# Side-chain changes in a nanobody designed against a bacterial carrier domain-containing protein

The target was a bacterial carrier domain-containing protein.

Target sequence: MDKGEIAAVVRRELQRIAPEADIEALDPDGDVREELDIDSMDLLRFVTALDAELGVSVPESDYRRIATVRGCTDYLAEKLAQRAAQRAAQGRR

Starting nanobody, numbered sequentially along the chain: QLQLVESGGGLVQAGGSMRLSCAASRNVANHIMGWHRQAPGKQRELVAKILRTTPEYADSVKGRFTISRDNTKNTVYLQMNSLKVEDTAVYYCAAQRLRSGETYWGQGTQVTVSS

A model of the two together, with the target as the first chain:
Amino acid sequence: MDKGEIAAVVRRELQRIAPEADIEALDPDGDVREELDIDSMDLLRFVTALDAELGVSVPESDYRRIATVRGCTDYLAEKLAQRAAQRAAQGRR
Amino acid sequence: QLQLVESGGGLVQAGGSMRLSCAASRNVANHIMGWHRQAPGKQRELVAKILRTTPEYADSVKGRFTISRDNTKNTVYLQMNSLKVEDTAVYYCAAQRLRSGETYWGQGTQVTVSS
């Protein structure tokens, strides 16, 4: 899954949290909570949706890494690459 | 913190035109942007607001004023044409959050229309 596909997932799930928002107008480096006016329950719904779709569980200690669309995309790409490397290593054994 | 800075005010002759600008310190694409004004001895009143691309105007300025936004510059404009002496006021930029309704205000810019 490339970063473009990951970013599309991030934006789609943000749109579900904030149906009234213009997600395409977000600054990729802007704080999504500030720009979309979302609260902690909305953030939990977002993180839960990312886990359901991508199988990546975001612990609360990592929430500052997913504060922007770019940061969230990079975080998810890193976690998915780690999982793929672990599966490849296990398959060689 | 979101900050708003107005500019473009000054002295203008009745019948003239003036363009106000409001620069936001952060991306405001998902805010309701607006202009309010307060004349001496009067309450602050809504002049214009814009939700995405849909403007709304006070009756007293319809057909004379145009609100617009440029999201690439985080800037909102008020084009004021056919100015009247009664348009004399301090003009304030406002940004309102979509979900909570919280509103941020600029410090204002003076517009003085002389005959």

Nothing was measured experimentally; all structures and effects on binding were predicted by computation.

## 1. p.Arg99Asn

The first step changed Arg99 in the binder's CDR3 loop, which formed salt bridges with target Glu20 and Asp42 and hydrogen bonds with Asp37. The variant ranked worse than the starting design, which remained the template for further changes. Asn99 kept the hydrogen bonds to Asp37 but lost both salt bridges. A short, neutral amide probably lacked the reach and charge to engage those acidic side chains.

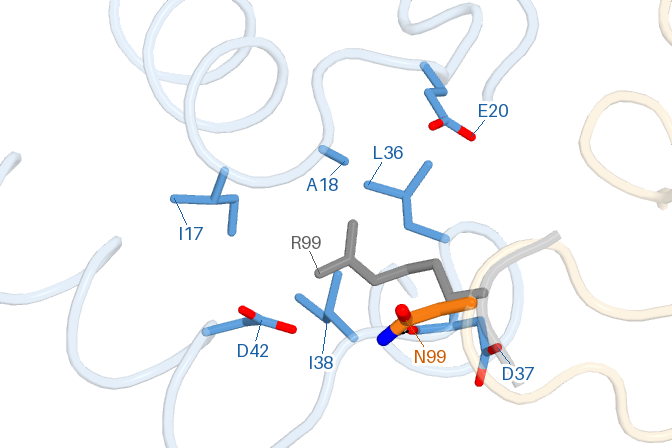
The p.Arg99Asn change, with the old side chain in gray, the new one in orange, and target residues including Glu20, Asp37 and Asp42 in blue. The close-ups each come from a single predicted structure, whose polar contacts are dashed; the discussion ignores those that don't recur across predictions.

## 2. p.Arg26Tyr/p.Asn27Asp/p.Ala29Leu

In CDR1, Asn27 hydrogen-bonded to target Glu35 and the Ala25 backbone and lay against target Asp27. Binder Arg26 and Ala29 only grazed Glu34 and Ala25, respectively. Replacing all three sent computed binding sharply down, and the nanobody could not be placed reliably on the target. A new carboxylate between acidic target residues may have been repelled, although its effect was not isolated.

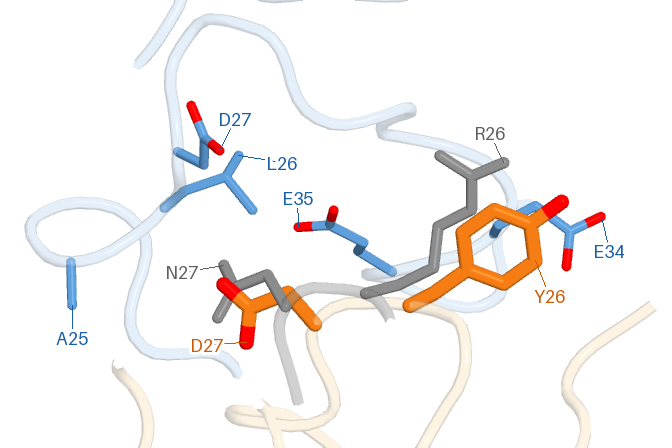
The p.Arg26Tyr/p.Asn27Asp changes beside target Ala25, Asp27, Glu34 and Glu35.

## 3. p.Arg26Lys/p.Arg52Lys/p.Arg97Glu

Three binder arginines were changed. Arg26 brushed target Glu34, Arg52 in CDR2 hydrogen-bonded to the backbone of Glu20 and Ala21, and Arg97 bonded to the Glu34 backbone while forming a salt bridge with Asp37. The variant was expected to be a much weaker binder and yielded no dependable complex. Both lysines conserved charge, which made the charge reversal beside Asp37 the likeliest, though unproven, cause.

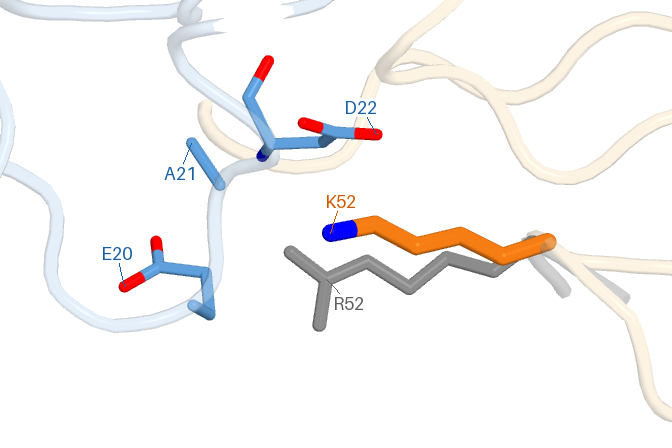
The p.Arg52Lys change laid onto the template's pose, with target Glu20, Ala21 and Asp22.

## 4. p.Met33Leu/p.Arg99His

This step replaced binder Met33, which had no persistent target contact, and Arg99, the partner of target Glu20 and Asp42. The design came out behind in the prediction. Leu33 likewise made no lasting contact, while His99 stayed against Asp37 and retained its own backbone hydrogen bond but formed neither salt bridge. The parallel with asparagine suggested that losing the long, positive side chain was again responsible.

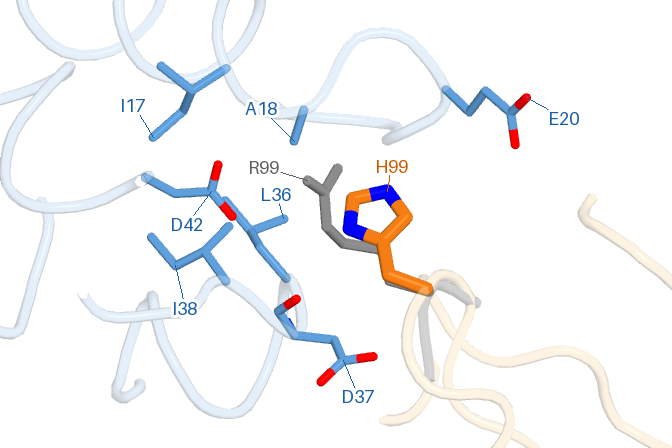
The p.Arg99His change among target residues including Glu20, Asp37 and Asp42.

## 5. p.Asn27His

Binder Asn27, hydrogen-bonded to target Glu35 and the Ala25 backbone, was now changed alone. Histidine was expected to reduce affinity greatly. No reliable binding geometry emerged, but the loss could be assigned to this position. The imidazole ring was plausibly too bulky, or its donors too differently placed, to reproduce the bonds of the small amide.

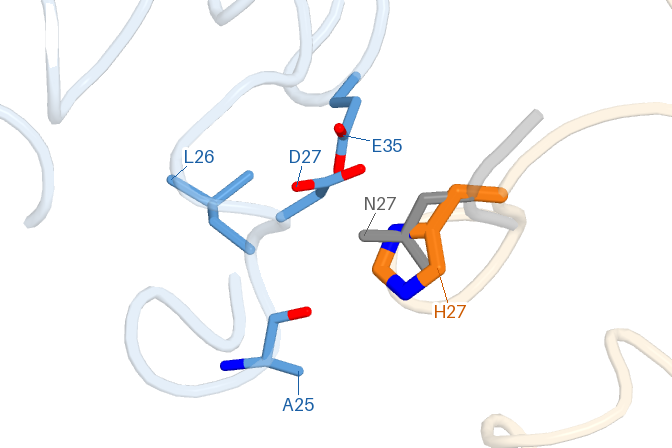
The p.Asn27His change with target Ala25, Leu26, Asp27 and Glu35.

## 6. p.Leu98Val

Binder Leu98, which rested against target Glu20, was shortened to valine. Computed binding went up, and the variant became the template. Val98 made only glancing contact with Glu20 and Asp37, while its neighbour Arg99 gained packing against target Ala18. Valine's own contacts did not explain the gain, which may have come from a small adjustment of the loop.

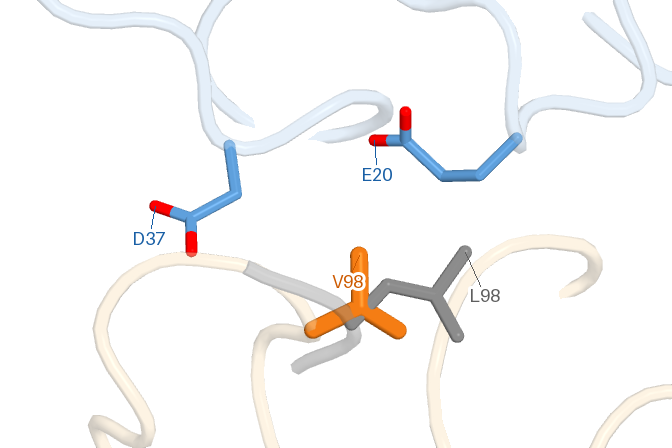
The p.Leu98Val change beside target Glu20 and Asp37.

## 7. p.Val28Ile/p.Ser100Lys

In the new template, Val28 had no stable contact with the target, whereas Ser100 hydrogen-bonded to target Asp37 through both backbone and side chain. The double change ranked far worse and left the binding arrangement uncertain. Loss of the serine hydroxyl or extra bulk within CDR1 could have contributed, but the two effects could not be separated.

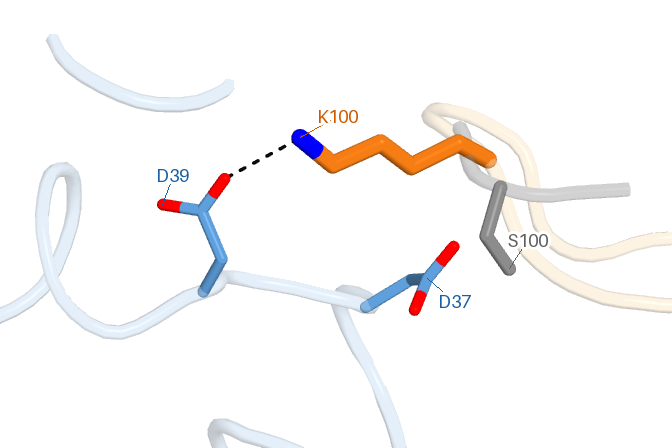
The p.Ser100Lys change near target Asp37 and Asp39.

## 8. p.Val28Ile/p.Val98Leu/p.Ser100Lys

The same two changes were combined with a return to leucine at binder position 98, where valine lightly touched target Glu20 and Asp37. This design fell far behind the template in the prediction, again without a credible complex. The pair was therefore unfavorable in this background with either residue at position 98.

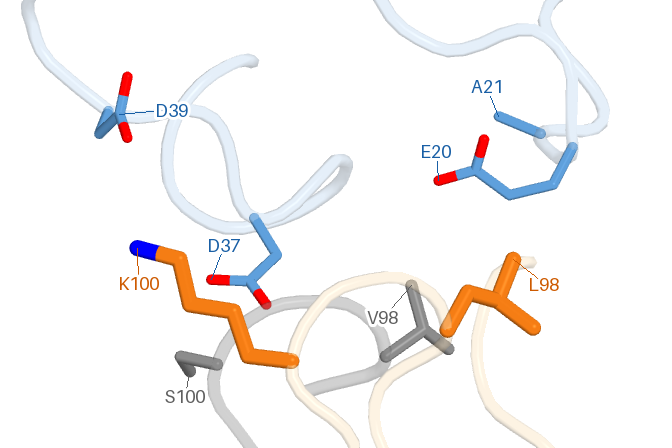
The p.Val98Leu/p.Ser100Lys changes with target Glu20, Ala21, Asp37 and Asp39.

## 9. p.Ala29Trp/p.Arg97Gly/p.Ser100Lys

Binder Ala29 scarcely reached target Ala25, Arg97 formed salt bridges with Glu34 and Asp37 in this template, and Ser100 hydrogen-bonded to Asp37. Together, the three changes were expected to enhance affinity, and all were carried forward.

Trp29 lay against target Asp22 and Ala25 and hydrogen-bonded to Asp22. Gly97 gave up the salt bridges, but Lys100 made a backbone-to-backbone hydrogen bond with Asp37 and extended along Asp37, Ile38 and Asp39. Elsewhere in the binder, Arg26 gained a salt bridge to target Glu34, His31 settled against Glu35, and Asn27 lost its packing against target Asp27.

The indole probably covered surface that alanine could not reach, and glycine may have let CDR3 accommodate a lysine beside the acidic loop. No single change could be credited, but Lys100 was evidently acceptable in this combination, which lacked Ile28.

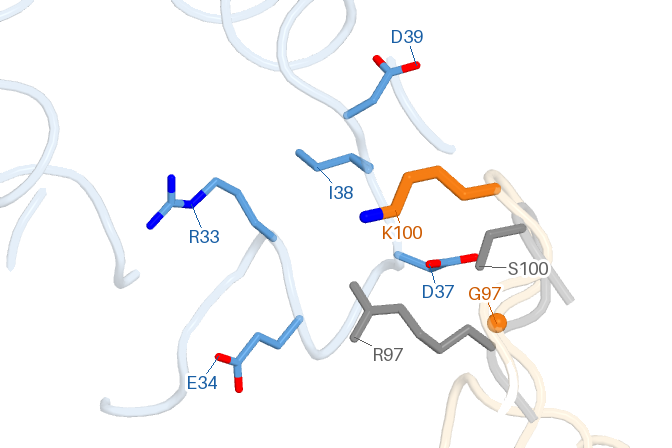
The p.Arg97Gly/p.Ser100Lys changes with target Glu34, Asp37, Ile38 and Asp39.

## 10. p.His31Ser/p.Gly97Met/p.Lys100Ser

Binder His31 leaned on target Glu35, Gly97 skimmed Asp37, and Lys100 ran along Asp37 to Asp39. With all three replaced, computed binding dropped steeply, and no trustworthy complex was obtained. The serines probably removed useful packing, while methionine may have constrained the loop. Serine had served at position 100 in earlier templates, so it was unlikely to be the whole explanation.

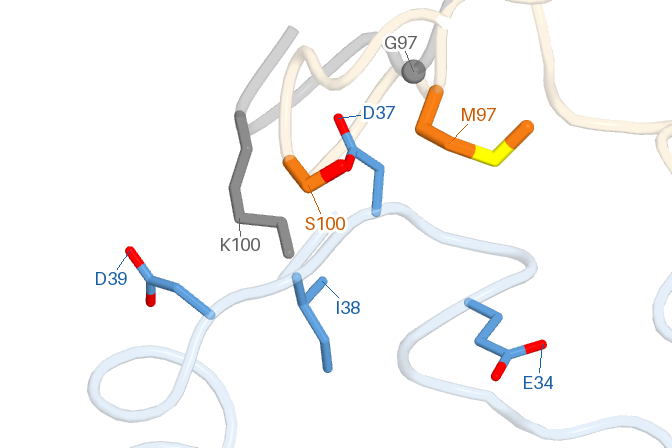
The p.Gly97Met/p.Lys100Ser changes overlaid on the template's pose, with target Glu34, Asp37, Ile38 and Asp39.

## 11. p.Arg26Leu/p.His31Leu/p.Arg52Asn

Each of these binder residues met a target glutamate: Arg26 paired with Glu34, His31 contacted Glu35, and Arg52 hydrogen-bonded to the Glu20 backbone. A much weaker binder was expected from the combination, and its position on the target was unresolved. Removing two positive charges and presenting leucines to carboxylates probably suited this acidic surface poorly.

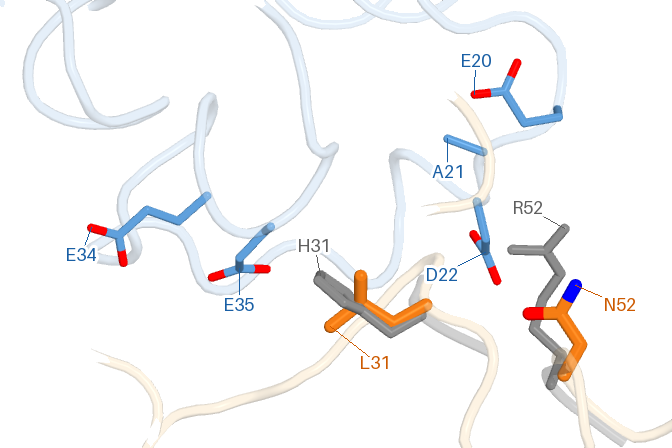
The p.His31Leu/p.Arg52Asn changes laid onto the template's pose, with target Glu20, Asp22, Glu34 and Glu35.

## 12. p.Arg26Tyr/p.Arg99Tyr/p.Lys100Val

Binder Arg99 now hydrogen-bonded to the backbone of target Ile17 as well as bridging Glu20 and Asp42. It was changed together with Arg26, the partner of target Glu34, and Lys100, which lined Asp37 to Asp39. The variant ranked far worse, and its contacts could not be assigned. Loss of three positive charges was a plausible cause, consistent with the earlier replacements of Arg99.

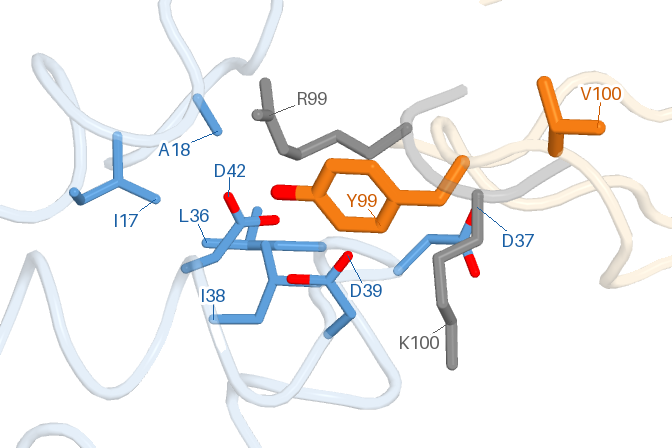
The p.Arg99Tyr/p.Lys100Val changes superimposed on the template's pose, with target Ile17, Asp37, Asp39 and Asp42.

## 13. p.Asn30Glu

Binder Asn30 sat against target Ala21 and hydrogen-bonded to the Asp22 backbone. Glutamate at this position was expected to reduce affinity severely, and no well-defined complex was found. Its side chain was longer, could not donate a hydrogen bond, and brought negative charge to an acidic region. Any of these differences could have disrupted a close fit to the target backbone.

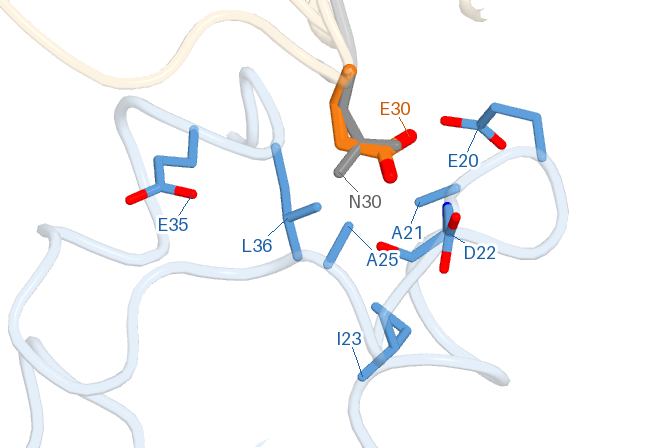
The p.Asn30Glu change laid onto the template's pose, with target Glu20, Ala21, Asp22 and Glu35.

## 14. p.Arg26Thr/p.Arg52Asn

Short polar residues replaced binder Arg26, salt-bridged to target Glu34, and Arg52, bonded to the Glu20 backbone. The prediction put this variant far behind, with no settled binding geometry. Unlike in step 11, binder His31 was retained, so replacing the two arginines could be costly by itself. The likely reason was lost charge and reach at one or both sites.

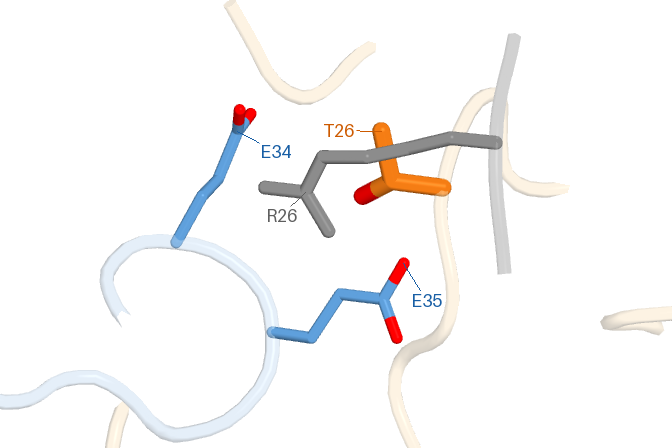
The p.Arg26Thr change beside target Glu34 and Glu35.

## 15. p.Asn30Thr/p.Arg52Leu/p.Glu102Ile

Binder Asn30 and Arg52 hydrogen-bonded to the target backbone at Asp22 and Glu20, respectively, while Glu102 lay near the similarly charged Asp37. Computed binding went down markedly, and the nanobody had no reliable placement. Any relief of repulsion at position 102 was presumably outweighed by the other changes, although isoleucine was not tested alone.

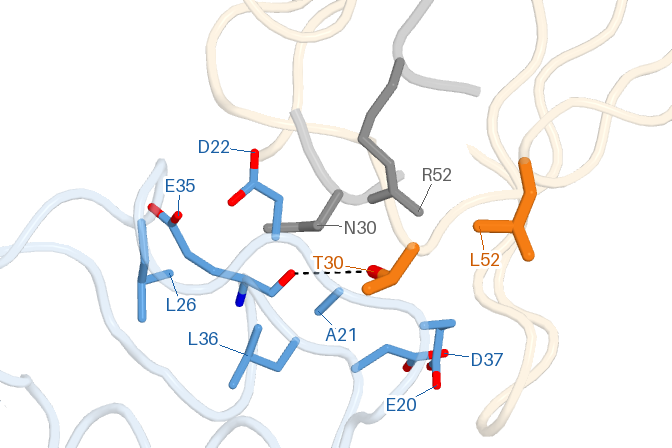
The p.Asn30Thr/p.Arg52Leu changes overlaid on the template's pose, with target Glu20, Ala21 and Asp22.

## 16. p.Arg52Lys/p.Val98Leu

Both binder residues contacted target Glu20, Arg52 by a hydrogen bond to its backbone and Val98 by packing. The Val98 backbone also bonded to Asp37. The variant ranked better and became the template.

Lys52 only brushed target Glu20, Ala21 and Asp22, and Leu98 made the same contacts as valine, so the contacts did not account for the gain. The result suggested that the hydrogen bond from position 52 was dispensable when positive charge remained. Leucine, which had trailed valine in step 6, may have fitted differently beside Gly97 and Lys100.

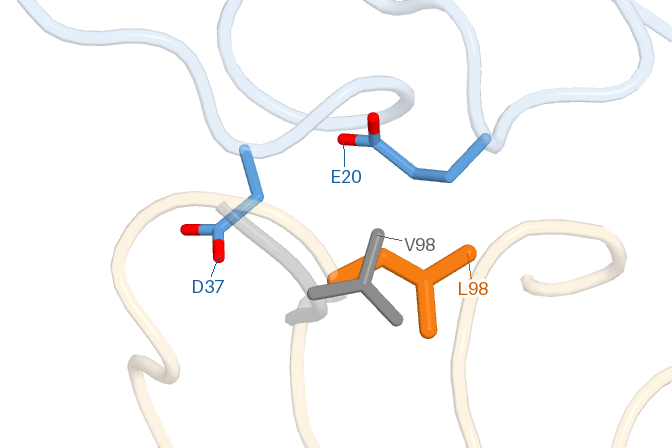
The p.Val98Leu change with target Glu20 and Asp37.

## 17. p.His31Phe/p.Gly97Ser/p.Gly101Lys

Binder His31 rested on target Glu35, Gly97 lightly touched Asp37, and Gly101 hydrogen-bonded to Asp37 through its backbone. The resulting design was expected to be a far weaker binder, and the template was kept. No convincing complex was available to interpret. Side chains at the two glycines may have distorted CDR3 around Asp37, and phenylalanine offered Glu35 no polar partner.

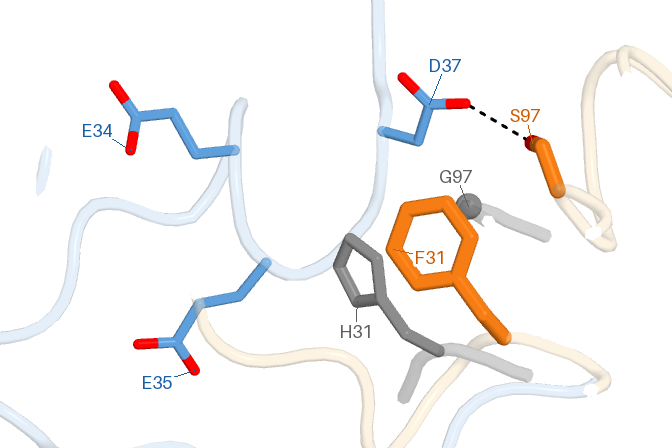
The p.His31Phe/p.Gly97Ser changes near target Glu34, Glu35 and Asp37.

## The resulting design and the target's preferences

The best design was the template from step 16, which differed from the start by p.Ala29Trp/p.Arg52Lys/p.Arg97Gly/p.Ser100Lys, position 98 having returned to leucine. It ranked far better than the starting nanobody, and its interface was predicted with confidence.

Final sequence: QLQLVESGGGLVQAGGSMRLSCAASRNVWNHIMGWHRQAPGKQRELVAKILKTTPEYADSVKGRFTISRDNTKNTVYLQMNSLKVEDTAVYYCAAQGLRKGETYWGQGTQVTVSS

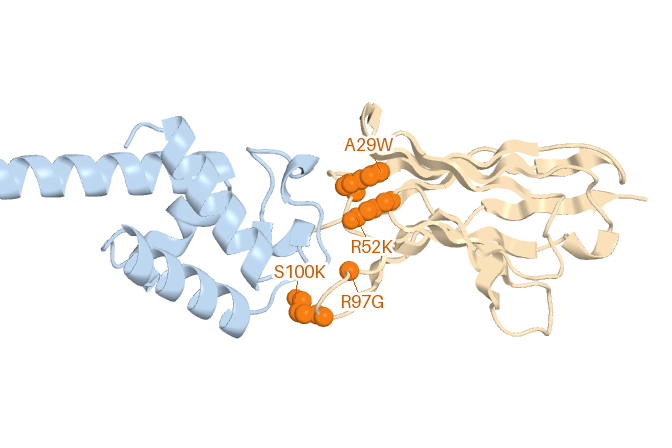
The whole final complex, with the target in pale blue, the binder in pale orange, and side chains that differ from the start as orange spheres.

The predictions favored a binder that met this acidic, largely loop-formed site with positive charge and well-placed hydrogen bonds. In CDR3, the backbone of residues 98 to 101 gathered around target Asp37, while Arg99 supplied a long, positive side chain for Glu20 and Asp42, despite the nearby target Arg45. Gly97 and Lys100 were favored as a set with Trp29, whose large ring covered target Asp22 and Ala25. Position 98 accepted either of two aliphatic residues, leucine or valine.

In CDR1, the predictions favored small amides at positions 27 and 30, both bonded to the target backbone and both highly sensitive to a single change. Evidence from combined changes also supported Arg26 against target Glu34, His31 against Glu35, and lysine or arginine at position 52 in CDR2.

The changes to avoid, by the same predictions, were new acidic residues facing the site, neutral replacements for the basic residues at binder positions 26, 52 and 99, and larger side chains in place of Asn27 or Asn30. Adding side chains at Gly97 or Gly101 also appeared risky, though this was seen only alongside other changes.